# Mutating a nanobody against FlgN, step by step

A glutamine sits at the heart of this binding site on FlgN, a protein from Lachnospiraceae. It lies on a helix, between a hydrophobic patch and a stretch of mostly polar residues.

The target sequence: MDHYTEFISLIHDFIDLFRSLTTVEQQKLDAAVANDLSILEDCMKKEQAFVLRLRGLEQQRDTLQRKLKMKDLKFREILSRVPDEVKEELTPLFQELSEKVRIFQSINASAQDAISVNLHKIQSVLNSGQPDAGVYSASGTNKPDETHFTNRFV

The starting nanobody: EVQLVESGGGLVQPGGSLRLSCAASGFTISFANMAWFRQAPGKEREGVSGIETFDGTTYYADSVKGRFTISSDNAKNTVYLQMNSLRPEDTAVYYCARIRRIDGGRISPSDATYWGKGTLVTVSS

Co-folded model of the target and the binder:
Amino acid sequence: MDHYTEFISLIHDFIDLFRSLTTVEQQKLDAAVANDLSILEDCMKKEQAFVLRLRGLEQQRDTLQRKLKMKDLKFREILSRVPDEVKEELTPLFQELSEKVRIFQSINASAQDAISVNLHKIQSVLNSGQPDAGVYSASGTNKPDETHFTNRFV
Amino acid sequence: EVQLVESGGGLVQPGGSLRLSCAASGFTISFANMAWFRQAPGKEREGVSGIETFDGTTYYADSVKGRFTISSDNAKNTVYLQMNSLRPEDTAVYYCARIRRIDGGRISPSDATYWGKGTLVTVSS
């Protein structure tokens, strides 16, 4: 198998990975909105497994790009360096992969926002009824929270 | 819980170098676009450099281009900013942030979803 064929196959693997990640991330968002901590934890475990697969694919990408004398090149730069036949095949795949990554990132950001809202609700209830013990802090939006005194004691 | 913890700030003479680190927890940076911002006294927070960690594509403000280098180590969930040839006008609090997008090379505070606490960089003789 020539290295261009291997690289094309790797891009398909990335596309499949982000498709699967997007499914899990949508479930994670739904669980965060519903405040279903059991399902949320399960989604985070699945996500961790996909992170390991992503690291493996990133290593394969580094290896293949080095073998192709394209070390550290970005996708746009790769398209300018490959034969026209390979460029024709890779162009729609890079577009699809870019779209899948953008969709996943959008859902992932929404899921993190929903998780942060739930933490704020928990903190609001605890803070309204309790003295600050310095062991609990909000996450999510650090800019408003940089005046939150628990973030400043460490 | 999402946390971004910057380190590596300090006092340095003009022409000197510093390397900032941003350790992320609560999400994987492989899924994210990350950026460094800075805020000088009396000024608005401005974008310095950004990275699309999946592809490794980097962006720089014109004022730092050629002097600063952003990088990531996705396995360590950490973003770096190597700052060389530092000038007094680089004095600021530097913030690490997760951003929704880098639109046309523009790094805007309005696109940030999470901020670090910041690390102070002072360039003074």

Every structure and every change in binding described here comes from computer prediction, with nothing measured in the lab. Numbering runs sequentially along each chain and follows no antibody scheme.

That glutamine is Q105. At the start, the binder's F31, in CDR1, makes a backbone hydrogen bond to it, while F54, in CDR2, rests on the hydrophobic patch. From CDR3, R98 and Y114 reach the target's N108 and D113. Each step mutates the parent, meaning the best design so far.

## Step 1: Y114H

With Y114H, the binder likely ranks alongside the parent. The CDR3 tyrosine hydrogen-bonds to the backbone of target D113, whereas histidine finds no lasting contact, and the pose shifts. That bond seems to contribute little. With nothing gained, Y114 stays.

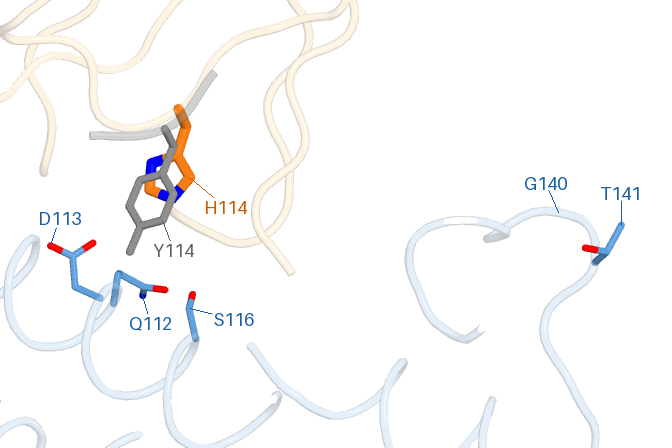
Y114H, with the old side chain in gray, the new one in orange, and target residues including Q112, D113 and S116 in blue. In every panel, a dashed line is a polar contact in that particular model; a bond that most other predictions lack is treated as absent in the text.

## Step 2: F54L

Under F54L, predicted affinity for the target goes down. The CDR2 phenylalanine nestles against target F14, F18, F75, L97 and V101, but with leucine the binder cannot be placed reliably. Leucine is hydrophobic too, so the patch probably needs the ring's size and flat shape. The parent keeps F54.

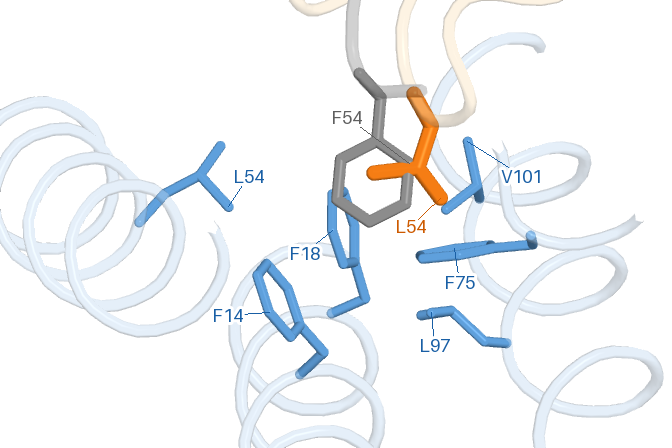
F54L among target F14, F18, F75, L97 and V101.

## Step 3: D55R

With D55R in place, binding is expected to decrease relative to the parent. The CDR2 aspartate leans on target F75, while the arginine variant has no dependable pose. This loop runs past target K74, so a long, positive side chain may be repelled. The mutation is dropped.

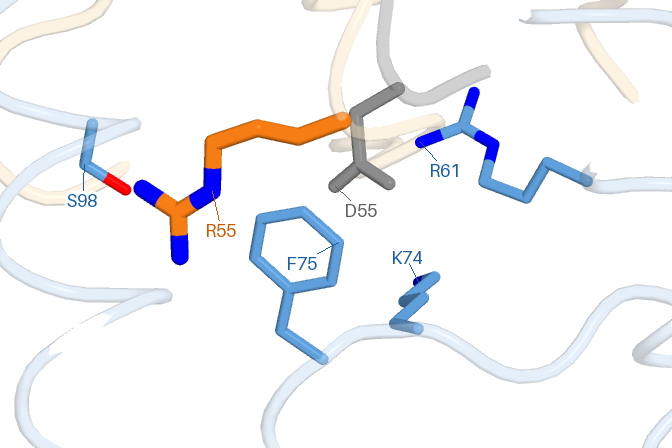
D55R near target R61, K74, F75 and S98.

## Step 4: D55Q

With D55Q, the binder is predicted to hold the target more firmly. The pose shifts, and residue 55 moves from target F75 to S98. Binder E52 gains a salt bridge to target R102, and binder S30 a hydrogen bond to E58, while F31 and F54 let go of target E47 and F75, respectively.

A neutral amide may allow a seating that neither aspartate nor arginine favors. This variant becomes the parent.

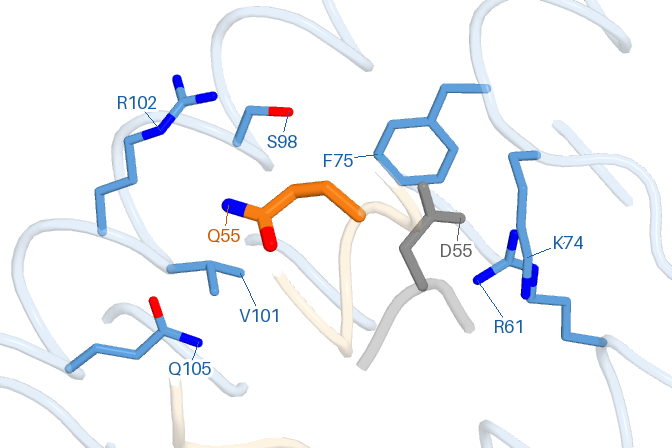
D55Q with target F75, S98, V101, R102 and Q105.

## Step 5: E52M

The computed outcome of E52M is a loss of binding. Methionine cannot replace the CDR2 glutamate's salt bridge to target R102 and finds no stable partner. The pose also shifts, taking binder Q55 off target S98. The charge pair appears to help position the loop, and E52 stays.

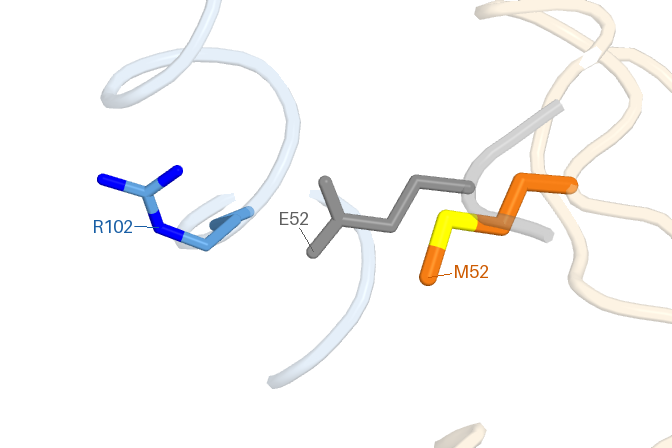
E52M beside target R102.

## Step 6: G26I

With G26I, the binder likely ranks level with the parent. The CDR1 glycine only grazes target F153 and V154, while isoleucine rests against T150. Extra contact near the end of the target chain apparently buys little, so the parent is unchanged.

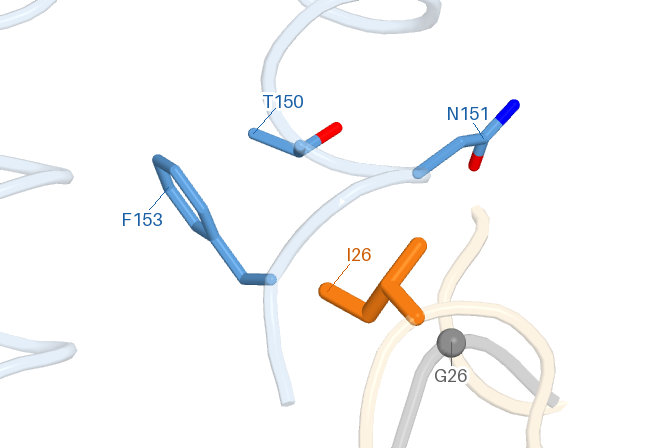
G26I near target T150, N151 and F153.

## Step 7: N33I

Under N33I, modelled affinity goes up. The CDR1 asparagine hardly reaches target Q105, whereas isoleucine packs against it. Binder Q55 gains a hydrogen bond to Q105 too, and R98 and Y114 settle onto target A109 and Q112, although binder S30 loses its bond to E58.

Glutamine has a carbon stem beneath its polar tip, which may explain why a hydrophobic neighbor suits it. N33I is carried forward.

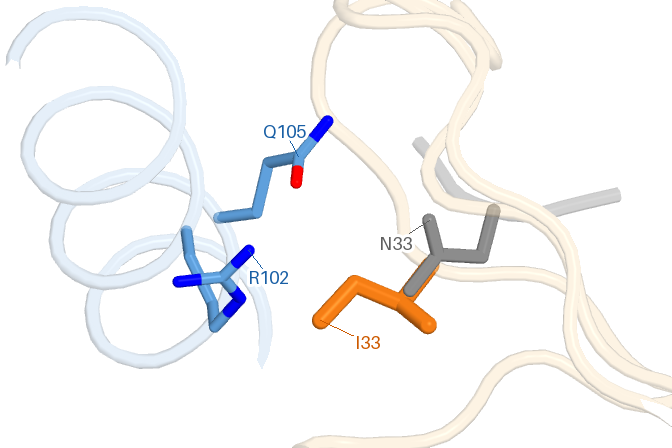
N33I beside target R102 and Q105.

## Step 8: I33T

Once I33T is made, binding is expected to fall far below the parent's. Threonine merely brushes target Q105, the pose shifts, and binder Q55 loses its hydrogen bond to that glutamine. Threonine branches as isoleucine does, but like the original asparagine it probably offers too little nonpolar surface. I33 stays.

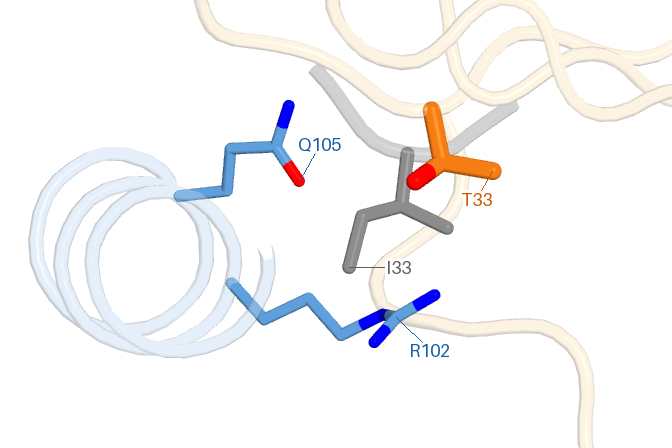
I33T beside target R102 and Q105.

## Step 9: F31G

With F31G, the binder is predicted to hold the target far less firmly. In the parent, this CDR1 ring lies against target V51, L54, F104 and N108. Glycine removes the side chain and may loosen the loop, and no convincing pose emerges. The ring looks like an anchor, and the mutation is discarded.

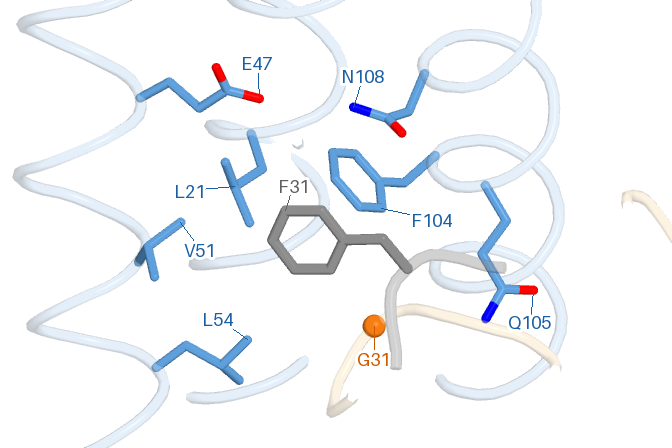
F31G among target V51, L54, F104 and N108.

## Step 10: F31Y

The predicted outcome of F31Y is a gain in binding. Tyrosine keeps the packing against target L54 and F104, gives up V51 and N108, and adds a hydrogen bond to E58. Binder S30 loses a backbone bond to target Q105.

The benefit plausibly comes from keeping the ring while offering a hydroxyl to the glutamate. Y31 joins the parent.

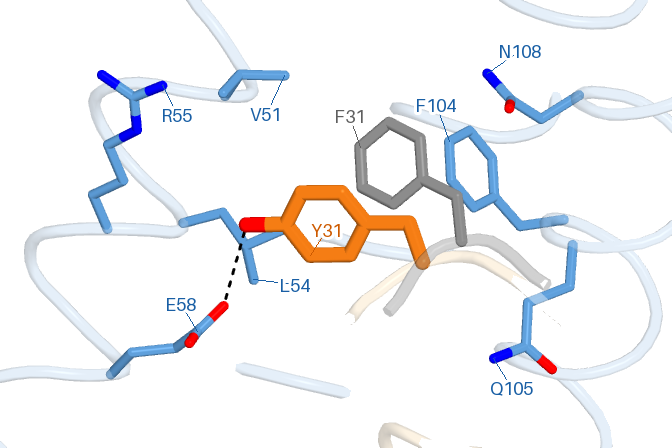
F31Y with target L54, E58, F104 and Q105.

## Step 11: T113N

With T113N, the binder likely ranks far below the parent. The CDR3 threonine sits against target A109 and D113, and asparagine trades that packing for a hydrogen bond to the A109 backbone. Nearby, binder R98 stops packing against target N108, and R100 loses its bonds to S106 and S110.

Binder Y31 gains contacts with target F18 and Q105, but these apparently cannot offset the disruption along CDR3. The parent stands.

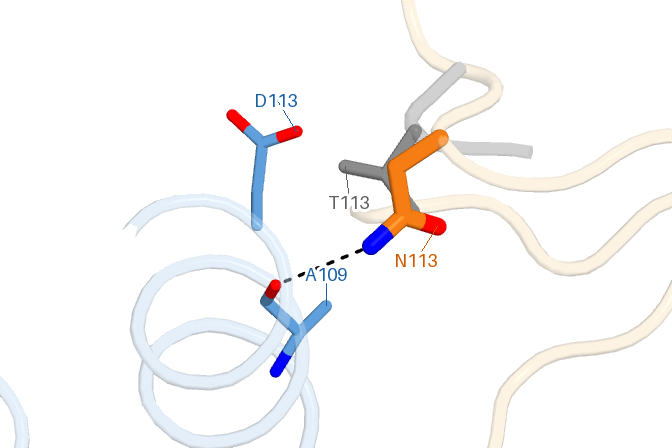
T113N beside target A109 and D113.

## Step 12: T53I and T113I

Under T53I and T113I together, predicted affinity goes up. In CDR2, threonine 53 skims target K74 and Q105, and isoleucine skims only Q105. In CDR3, I113 preserves the packing against target A109 and D113.

Binder Y31 swaps its packing on target F104 for E58 and gains a backbone bond to Q105. Binder R101 replaces R100 in bonding to target S106, and R98 loses its packing on N108. Neither mutation is tested alone, so the gain cannot be assigned to one. Both are carried forward.

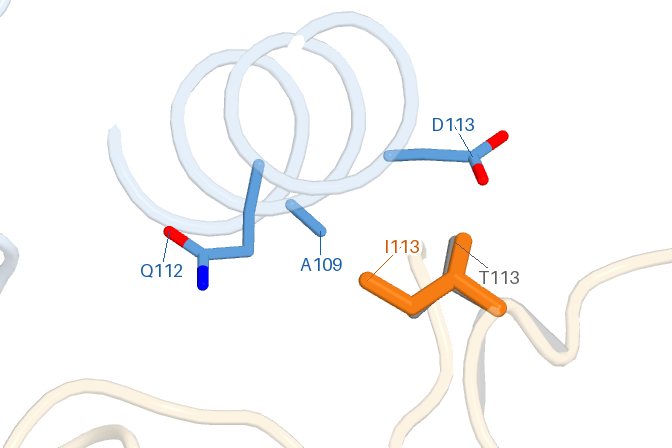
T113I with target A109, Q112 and D113.

## Step 13: F54M

Once F54M is introduced, binding is expected to decrease sharply relative to the parent. The phenylalanine now contacts target F14, F18, E58, L97 and V101, and methionine leaves the binder without a trustworthy pose. A flexible chain is probably a poor substitute for a rigid ring among these aromatics. F54 stays.

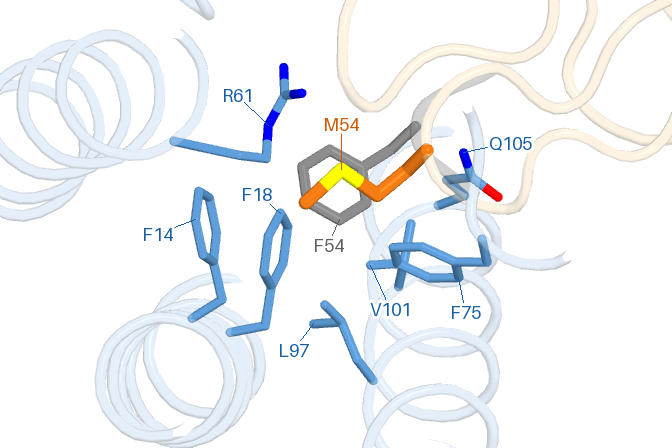
F54M among target F14, F18, L97 and V101.

## Step 14: F54W

With F54W, the modelled binder holds the target much less firmly. Tryptophan offers the same patch an aromatic ring system, yet it yields no reliable pose, perhaps because it is too bulky. Taken with leucine and methionine, this suggests that the patch selects for shape as well as hydrophobicity. The parent again keeps F54.

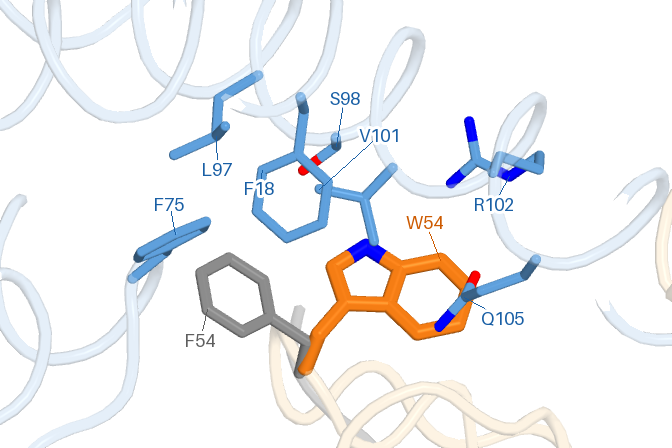
F54W laid onto the parent's pose, near target F18, F75, L97 and V101.

## Step 15: T28N

The computed outcome of T28N is a large loss of binding. The CDR1 threonine rests on target V154, whereas the asparagine variant adopts a different pose, with residue 28 only glancing off target R53. One lost contact does not readily explain so large an effect. T28 is retained.

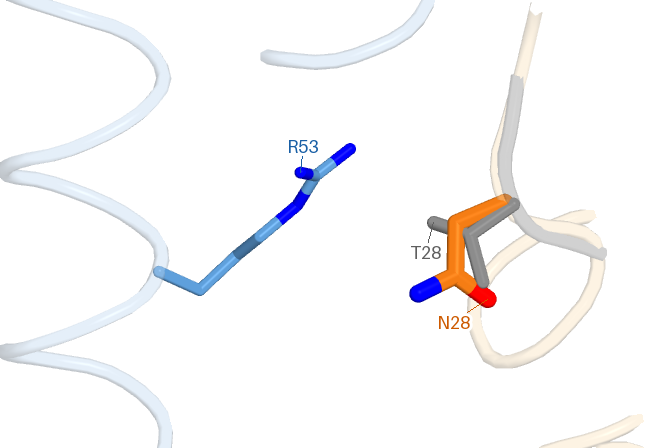
T28N near target R53, with the parent laid onto the new pose.

## Step 16: R100Q

With R100Q, the binder likely ranks alongside the parent. The CDR3 arginine hydrogen-bonds to target S110 and forms a salt bridge with D113. Glutamine keeps the hydrogen bond, loses the bridge and packs against target A109. The charge seems dispensable, or the new packing compensates for it. The parent keeps R100.

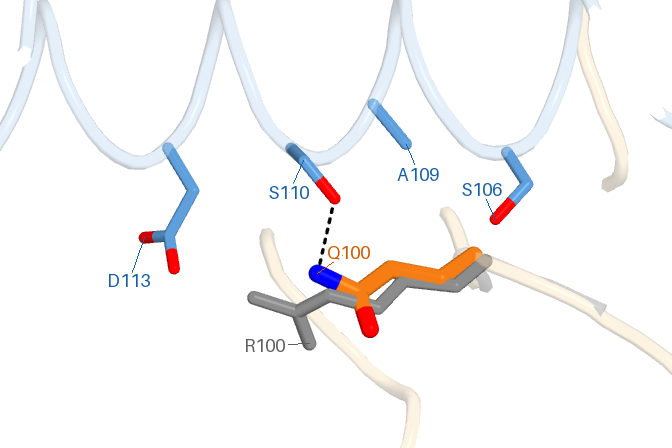
R100Q with target S106, A109, S110 and D113.

## The resulting design

The best design comes from step 12. It carries F31Y, N33I, T53I, D55Q and T113I, and is predicted to bind far better than the starting nanobody, with a confidently modelled interface.

Its sequence: EVQLVESGGGLVQPGGSLRLSCAASGFTISYAIMAWFRQAPGKEREGVSGIEIFQGTTYYADSVKGRFTISSDNAKNTVYLQMNSLRPEDTAVYYCARIRRIDGGRISPSDAIYWGKGTLVTVSS

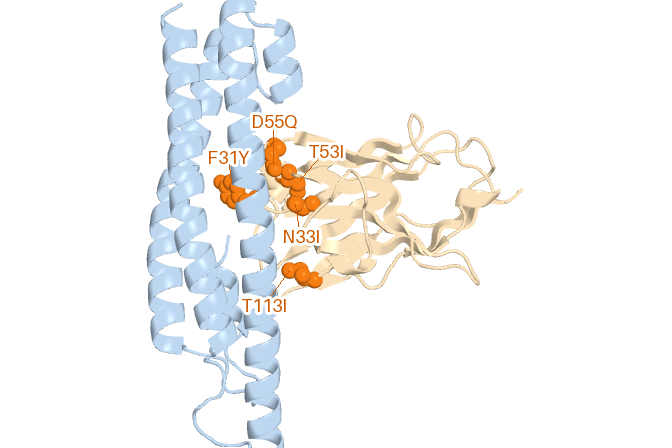
The whole complex, with the target in pale blue, the binder in pale orange and the side chains changed from the start as orange spheres.

## What FlgN wants from a binder

The predictions favor two aromatic anchors. Binder position 54 wants phenylalanine against target F14, F18, L97 and V101. Position 31 does best with tyrosine, which packs against target L54 and hydrogen-bonds to E58.

Around target Q105, they favor a hydrophobic isoleucine at binder position 33 and a neutral, hydrogen-bonding glutamine at 55, supported by a glutamate at 52 that pairs with target R102. In CDR3, position 113 suits a branched side chain that packs against target A109 and D113, though isoleucine's benefit there is seen only together with T53I. Positions 26, 100 and 114 tolerate the substitutions tried.

The changes to avoid, going by predicted binding, are resizing or removing the ring at 54, stripping the side chain from 31, losing the acid at 52 and placing arginine at 55. Small polar residues at 33 and asparagine at 28 or 113 are disfavored as well.